Designing a minibinder for prefoldin subunit beta

This site on prefoldin subunit beta from Nitrososphaerota poses a problem of mixed chemistry. Its helices display greasy methionines and leucines among polar glutamines and a charged glutamate, so a binder has to cover nonpolar surface while leaving the polar groups access to water or a hydrogen-bonding partner.

Target sequence: MSAGQMPPWLQEQLMKMQQSQQNLQSIMTQKQHLEMEKVETEKALEELKKAADDDNVYKHAGSILIKSTKKELIDELEERKEMAKTRATVLEKQELRIKESLKEQEAKITEMMRGPSAGTQSPKPSSGSTQIPKPQPDDNPRK

Starting binder, 72 residues in three helices: SLRSLASILRAVFAQLSRGGDDEERRMANELEEEYERLVRRARNPEEENRAYRILLRRLQYLFQRFFRRRRR

Here is the predicted structure of the unmutated complex.
């Protein structure tokens, strides 16, 4: 949807930047939940290592508890720990991509606000009156 | 990052010195003051992200006013 008051390309850049910031917030929330899961898994592993091999141990299955063995739970928790590490790597990569996109868009807006600040720069006046190479991009204008 | 917005803010201020009205200058000054407060305050990535969103929203309002007054 265009903003009737601003150039469409600028409106698009601002919308993308706002969406990217919302995506970063979502990534932060996911990282926080993942960190909580990692802490809980490590705590469970620590307690399981104190138990005897034949102790009664249980795991949650939704709203119920199911009997298991120390060995099976350790294996499951170690796998969960490794999967959490993989998910953290994915989130870090996503965060970096979004931050790079934001930097590019910031640079575009900065260049736009500075570009035709004017001047009396003789080699390439962007729009002119009398004698201009070309007011537009034909002549490699700076912006 | 928050500091990367400084380039946009400086460019906006330069444009307003060429032809902004008093309200645009007031908005830009308040935005710059808030930028400096937020840069000093933010101590972690979550606070930086929140500050970035606040500043971006205020910058968007300034752009909307800036171009509205220049459309004829």
């Amino acid at each position: 949807m265009s903003a009737g008051q601003m150039p469409p390309w600028l409106q698009e850049q601002l919308m993308k930047m706002q969406q990217s910031q919302q995506n970063l917030q979502s990534i932060m929330t996911q990282k926080q939940h993942l960190e909580m899961e990692k802490v809980e898994t490590e705590k469970a592993l620590e307690e399981l290592k104190k138990a005897a091999d034949d102790d009664n141990v249980y795991k949650h299955a939704g709203s119920i508890l199911i009997k298991s063995t120390k060995k099976e739970l350790i294996d499951e928790l170690e796998e969960r720990k490794e999967m959490a590490k993989t998910r953290a790597t994915v989130l870090e990569k996503q965060e970096l991509r979004i931050k790079e996109s934001l930097k590019e868009q910031e640079a575009k807006i900065t260049e736009m606000m500075r570009g035709p600040s004017a001047g009396t720069q003789s080699p390439k006046p962007s729009s002119g009156s009398t004698q201009i190479p070309k007011p537009q991009p034909d002549d490699n204008p700076r912006k | 990052s928050l500091r990367s917005l400084a380039s946009i803010l400086r460019a906006v201020f330069a444009q307003l010195s060429r032809g902004g009205d008093d309200e645009e200058r007031r908005m830009a000054n308040e935005l710059e003051e808030e930028y400096e407060r937020l840069v000093r305050r933010a101590r972690n990535p979550e606070e930086e992200n929140r500050a970035y969103r606040i500043l971006l929203r205020r910058l968007q309002y300034l752009f909307q006013r800036f171009f509205r007054r220049r459309r004829r």

All structures and effects on binding here are a prediction model's estimates, presumably reasonable but not measured. Each trial alters the parent sequence, meaning the best design so far, and the changed residues always belong to the binder.

Trial 1. What happens on changing Val12 to Leu and Arg68 to Phe? Result: The pair is predicted to be harmful and is dropped. Val12, in helix 1, only grazes target Met113, while Arg68, in helix 3, rests against target Gln5. The variant cannot be placed reliably on the target, so neither change can be singled out.

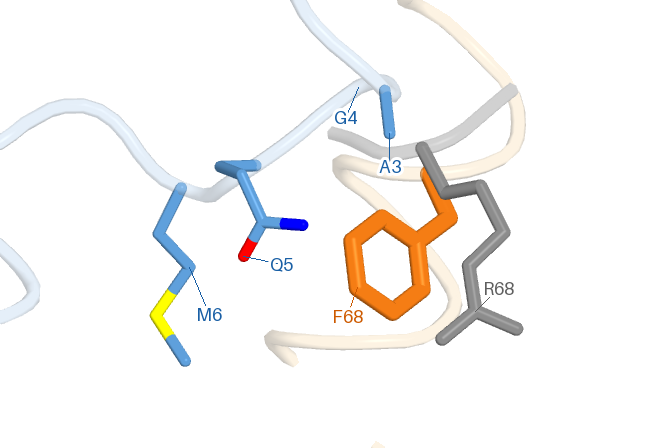
Arg68 to Phe near target Gly4, Gln5 and Met6, with the old side chain gray, the new one orange and target residues blue. In every panel, a dashed line is a polar contact in that particular model; the description keeps to bonds found in a majority of the models.

Trial 2. How does Phe63 to Tyr fare? Result: It is predicted to be very harmful, and Phe63 stays. This helix 3 ring sits among target Met6, Leu10, Leu14, Ile109 and Met113, and with tyrosine no dependable binding arrangement emerges. The added hydroxyl probably crowds this nonpolar patch or loses its water without gaining a partner.

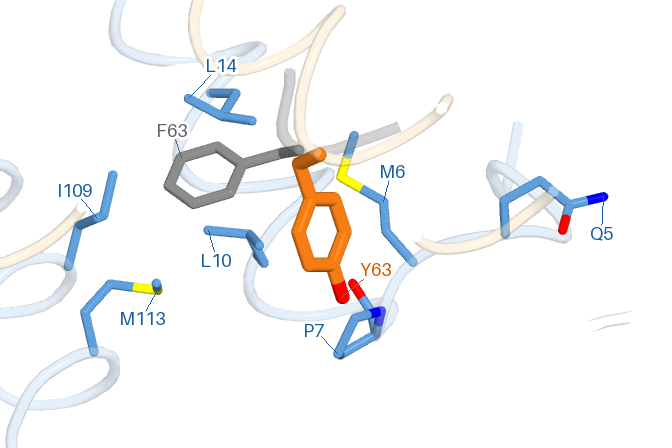
Phe63 to Tyr, overlaid on the parent's pose, among target Met6, Leu10, Leu14, Ile109 and Met113.

Trial 3. What about Gln15 to Ala, Asn49 to Tyr and Tyr52 to Ser? Result: Together they are predicted to be severely harmful, and none is kept. Gln15 in helix 1 lies against target Met113. In helix 3, Asn49 hydrogen-bonds to target Gln25, while Tyr52 touches target Gln21 and Leu102 and hydrogen-bonds to target Glu106. Disturbing three contact points at once may be too much, but the variant's placement is too uncertain to tell.

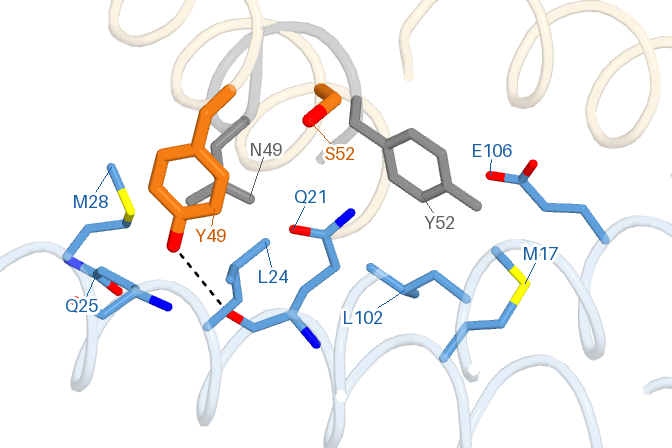
Asn49 to Tyr and Tyr52 to Ser, with target Gln21, Gln25, Leu102 and Glu106.

Trial 4. What follows from Arg18 to Thr with Asn49 to Trp? Result: A strongly harmful effect is predicted, so the parent sequence stands. Arg18 in helix 1 only brushes target Met113 and Ser117. Tryptophan may fit poorly where the small Asn49 bonds to target Gln25, though there is no trustworthy complex to separate the two changes.

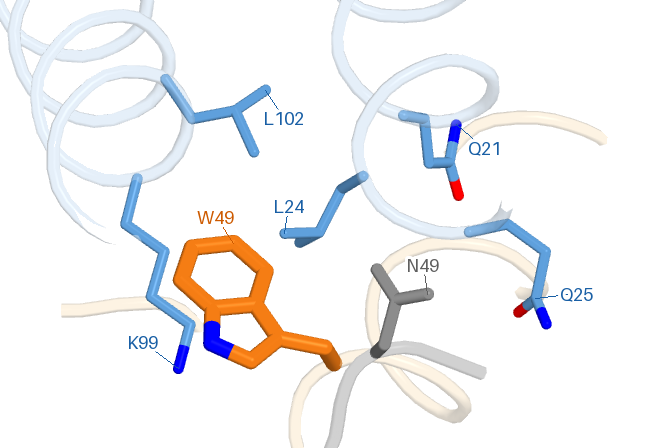
Asn49 to Trp beside target Gln21, Leu24 and Gln25.

Trial 5. What does Ile8 to Leu do? Result: This change is predicted to be helpful and enters the parent sequence. In helix 1, Ile8 presses against target Glu106 and Ile109, whereas Leu8 meets target Ile109 and Thr110. The backbone hydrogen bond with target Thr110 persists, although binder Ser7 loses its close contact with that residue. Moving the side chain's branch outward may improve the fit, and leucine generally suits a helix better.

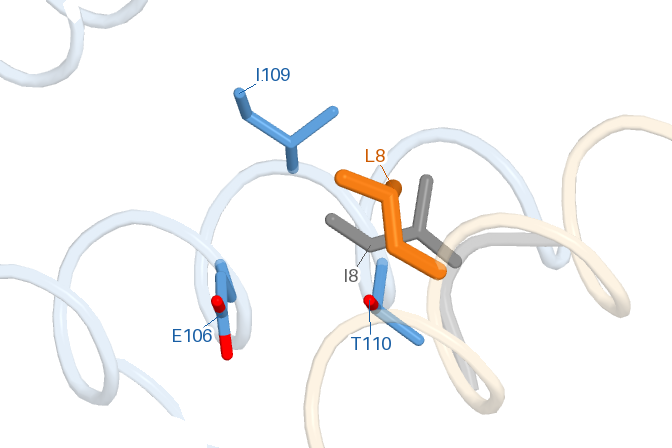
Ile8 to Leu with target Glu106, Ile109 and Thr110.

Trial 6. How does the design respond to Arg53 to Leu? Result: The swap is predicted to be harmless, with no clear gain, and is not adopted. Arg53 in helix 3 touches target Gln21 and hydrogen-bonds to target Gln25. Leucine gives up that bond but lies along target Gln18, Gln21 and Gln22, while binder Asn49 settles against target Gln25. The added packing plausibly offsets the lost bond.

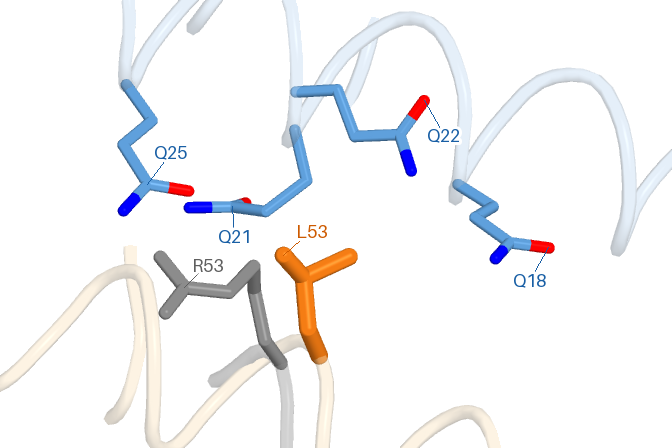
Arg53 to Leu facing target Gln18, Gln21, Gln22 and Gln25.

Trial 7. What comes of Ala6 to Tyr, Tyr52 to Arg and Phe67 to Tyr? Result: The set is predicted to be harmful and is discarded. Arg52 forms a salt bridge with target Glu106 and still touches target Gln21, but loses tyrosine's contacts with target Met17 and Leu102, and the binder shifts. Position 6 in helix 1 makes no lasting contact either way, and either ring at position 67 in helix 3 covers target Met6, Pro7 and Leu10. A charge at position 52 may sit poorly by nonpolar residues, but that change is not isolated.

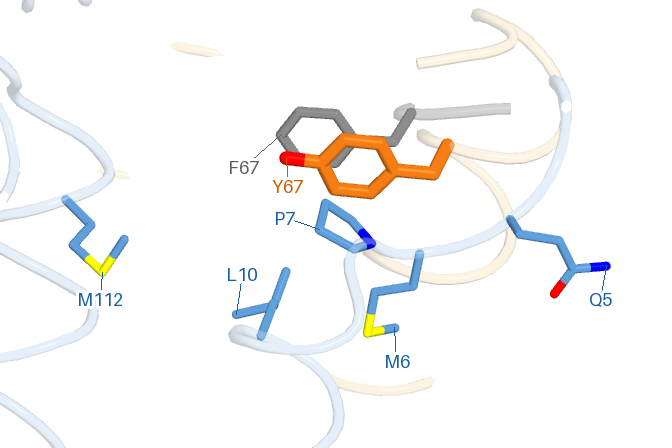
Phe67 to Tyr near target Met6, Pro7 and Leu10.

Trial 8. What is the effect of Ser4 to Thr with Tyr52 to Leu? Result: These are predicted to be very harmful, and neither is retained. Ser4 in helix 1 and Tyr52 both hydrogen-bond to target Glu106, and the variant finds no convincing position. Altering both partners of that carboxylate could be responsible, as could the shape of either new side chain.

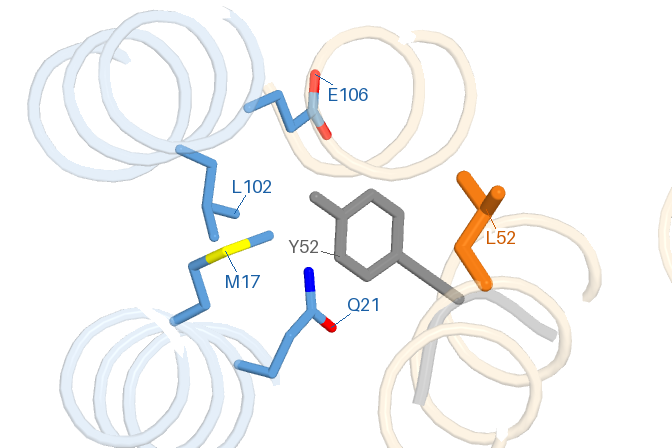
Tyr52 to Leu, overlaid on the parent's pose, with target Met17, Gln21, Leu102 and Glu106.

Trial 9. How do Arg18 to Val and Tyr52 to Phe fare? Result: The combination is predicted to be highly harmful and is set aside. Phenylalanine keeps the ring but lacks the hydroxyl that bonds to target Glu106. Valine, a poor helix former, replaces an arginine that just reaches target Met113. Without a reliable complex, either could be the cause.

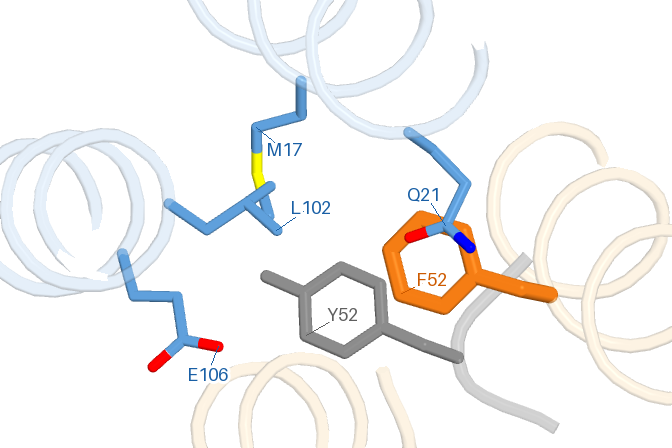
Tyr52 to Phe among target Met17, Gln21, Leu102 and Glu106.

Trial 10. What about Arg18 to Glu alone? Result: Reversing this charge is predicted to be harmless but no improvement, so Arg18 remains. Its faint contact with target Met113 disappears and nothing steady replaces it, which suggests that the contact contributes little.

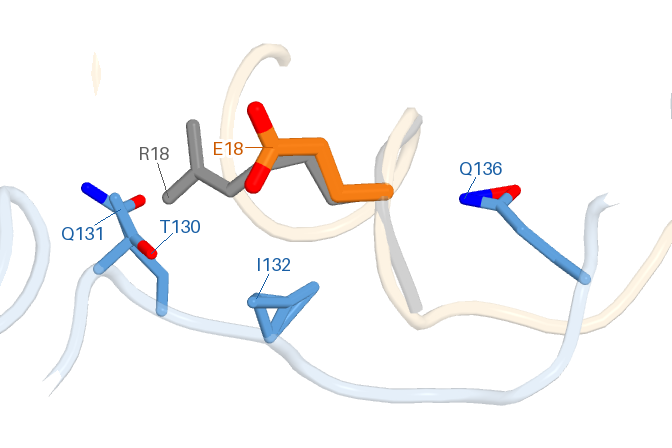
Arg18 to Glu, with the old binder overlaid on the new pose, near target Thr130, Gln131, Ile132 and Gln136.

Trial 11. What happens with Gly19 to Glu and Phe67 to Tyr? Result: The pair is predicted to be helpful, and both join the parent sequence. The binder shifts, yet Tyr67 covers target Met6, Pro7 and Leu10 just as phenylalanine does, and position 19 has no stable target contact before or after. These contacts do not explain the gain. Replacing a flexible glycine may steady helix 1, but the credit cannot be divided.

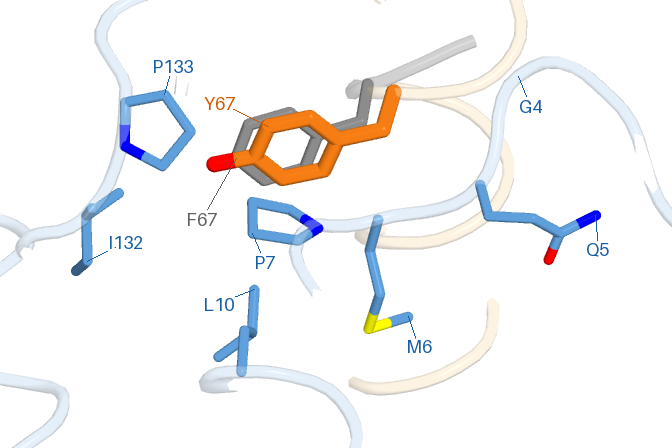
Phe67 to Tyr beside target Gln5, Met6, Pro7 and Leu10.

Trial 12. What do Ser7 to Pro, Gln15 to Arg and Asn49 to Leu do together? Result: They are predicted to be helpful, and all three are carried forward. Pro7 in helix 1, like serine, only skims target Thr110 and Arg114. Arg15 keeps the contact with target Met113, reaches target Pro116 and hydrogen-bonds to the backbone of target Met112 and Met113. Asn49, which in this parent bonds to target Gln21 and touches target Leu24, gives way to a leucine lying across target Leu24, Gln25 and Met28. Binder Leu8, Glu46 and Phe63 also gain contacts with target Glu106, Met28 and Ile109, respectively. Arginine's reach and leucine's nonpolar surface may both contribute, though neither is tested alone.

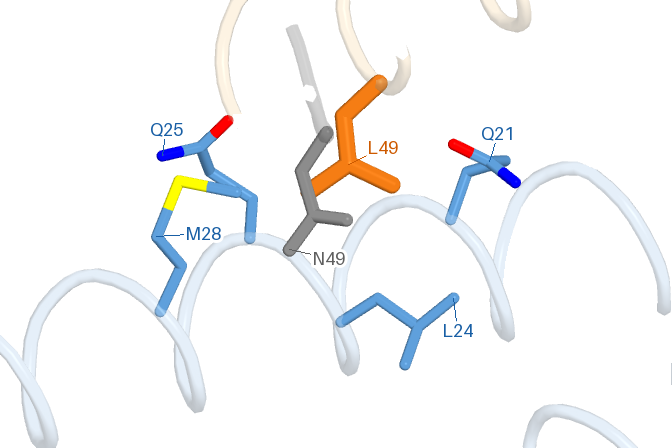
Asn49 to Leu with target Gln21, Leu24, Gln25 and Met28.

Trial 13. How does Gln64 to Glu turn out? Result: It is predicted to be neutral, and Gln64 is kept. Both side chains lean on target Met6 from helix 3, so this contact seems to depend on their similar shape more than on charge.

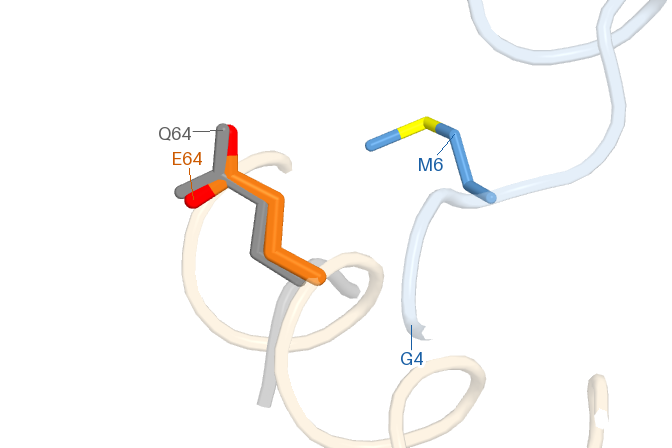
Gln64 to Glu near target Gly4 and Met6.

Trial 14. What follows from Leu8 to Phe, Val12 to Phe and Leu56 to Gln? Result: The prediction is a very harmful effect, and the parent sequence is unchanged. Leu8 fits against target Glu106 and Ile109, Val12 lightly touches target Met113, and Leu56 in helix 3 covers target Met17 and Gln18. The rings may overcrowd the interface while glutamine weakens a nonpolar contact, but the variant yields no credible placement to check this.

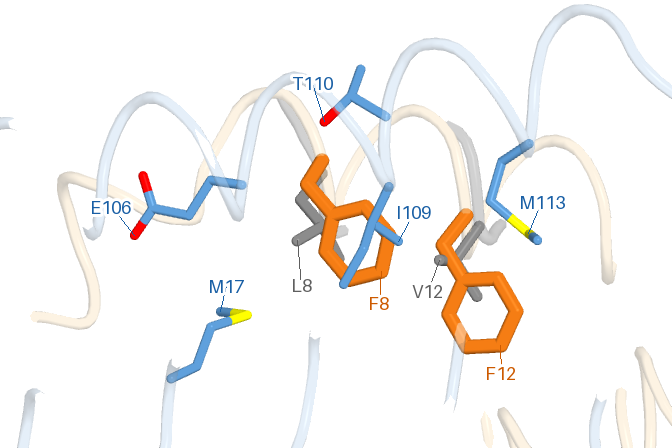
Leu8 to Phe and Val12 to Phe, overlaid on the parent's pose, with target Met17, Glu106, Ile109 and Met113.

Trial 15. What does Arg71 to Ala do? Result: Shortening this loop residue is predicted to be harmless, though not enough of a gain to adopt. Arg71 bonds to the backbone of target Gly4 in the starting design but has no persistent contact in the current parent. Alanine merely grazes target Gly4 and Gln5, so little appears to be at stake.

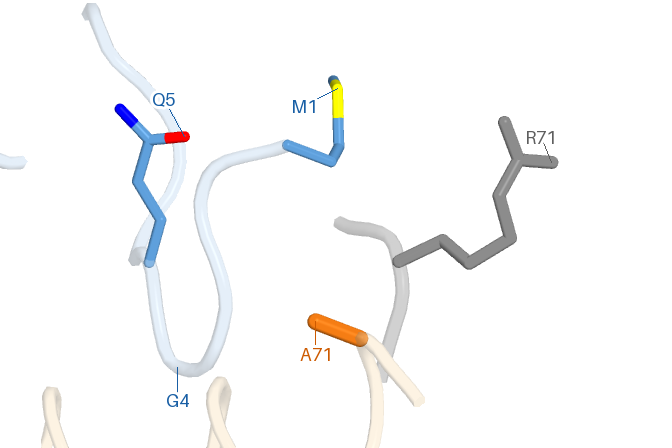
Arg71 to Ala near target Met1, Gly4 and Gln5.

Trial 16. What is the effect of Tyr52 to Ile? Result: The change is predicted to be harmless, roughly matching the parent, which keeps Tyr52. Isoleucine touches only target Gln21, giving up target Met17, Leu102 and Glu106. The binder shifts, its Ser4 also loses the bond to target Glu106, and its Leu49 gains a backbone hydrogen bond with target Gln21. The new position may compensate. Tyrosine thus appears replaceable, and the earlier losses involving it cannot simply be blamed on its missing contacts.

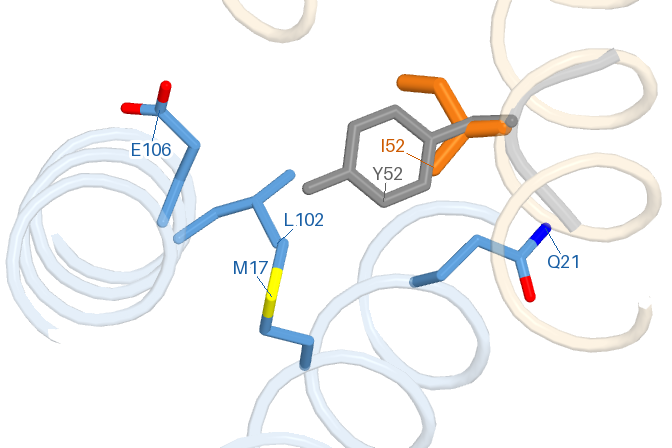
Tyr52 to Ile with target Met17, Gln21, Leu102 and Glu106.

Trial 17. What comes of Arg10 to Lys, Glu36 to His and Val39 to Tyr? Result: The trio is predicted to make little difference and is not kept. Position 10 in helix 1 and positions 36 and 39 in helix 2 have no sustained target contact in either design, which probably explains the tolerance.

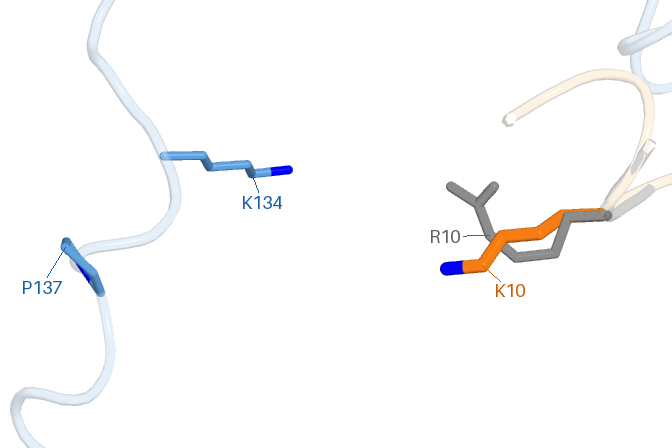
Arg10 to Lys with target Lys134 and Pro137.

Trial 18. How do Leu49 to Val and Arg53 to Trp fare? Result: These changes are predicted to be harmful and are left out. Valine keeps only target Met28, losing leucine's contacts with target Leu24 and Gln25. Trp53 lies against target Gln21 and Gln22, which arginine only brushes in this parent. The loss at position 49 may outweigh that added contact, although the bulky tryptophan could itself be unfavorable.

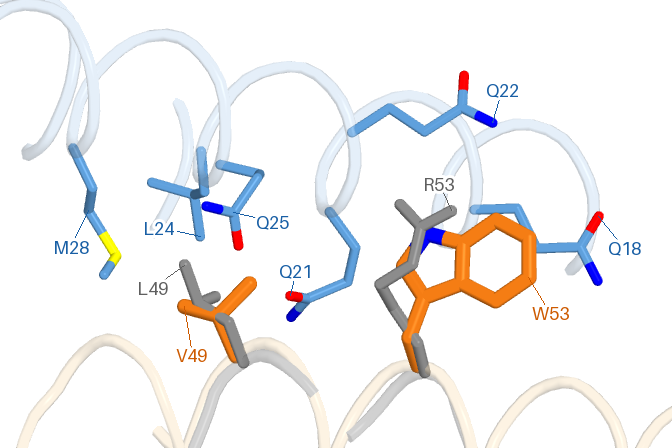
Leu49 to Val and Arg53 to Trp facing target Gln21, Gln22, Leu24, Gln25 and Met28.

The best design overall comes from trial 12 and carries Ser7 to Pro, Ile8 to Leu, Gln15 to Arg, Gly19 to Glu, Asn49 to Leu and Phe67 to Tyr. It is predicted to be far better than the start, with a confidently modelled interface.

Final sequence: SLRSLAPLLRAVFARLSREGDDEERRMANELEEEYERLVRRARNPEEELRAYRILLRRLQYLFQRFYRRRRR

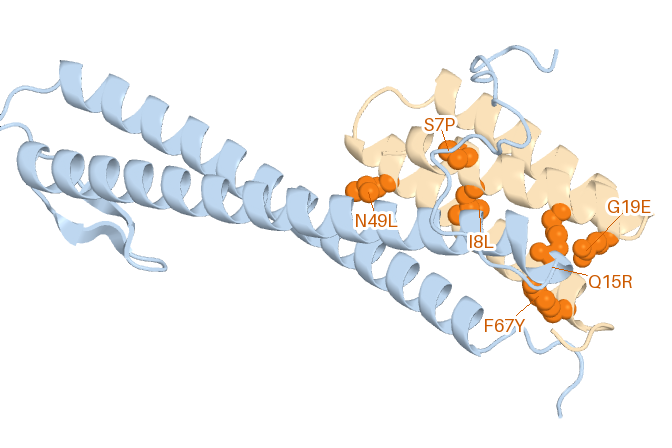
The whole final complex, with the target pale blue, the binder pale orange and side chains that differ from the start as orange spheres.

For this target, the predictions favor an interface carried by binder helices 1 and 3. The clearest preferences, each tested alone, are phenylalanine over tyrosine at position 63, within the target's methionine and leucine patch, and leucine over isoleucine at position 8, beside target Ile109. The favored design extends this nonpolar surface with Leu49 on target Leu24 and Met28, Leu56 on target Met17, and an aromatic ring at position 67 over target Met6, Pro7 and Leu10.

Its polar side chains have specific partners: Arg15 reaches the backbone of target Met112 and Met113, Gln60 bonds to target Gln18, and Ser4 and Tyr52 bond to target Glu106, although isoleucine at position 52 does about as well without those last two bonds. Binder positions 10, 18, 36, 39, 53, 64 and 71 each tolerate at least one substitution. The predictions argue against a hydroxyl on the ring at position 63. Less certainly, because the changes come in groups, they also disfavor bulky rings at positions 8, 12 and 49, valine at 49 and a polar residue at 56.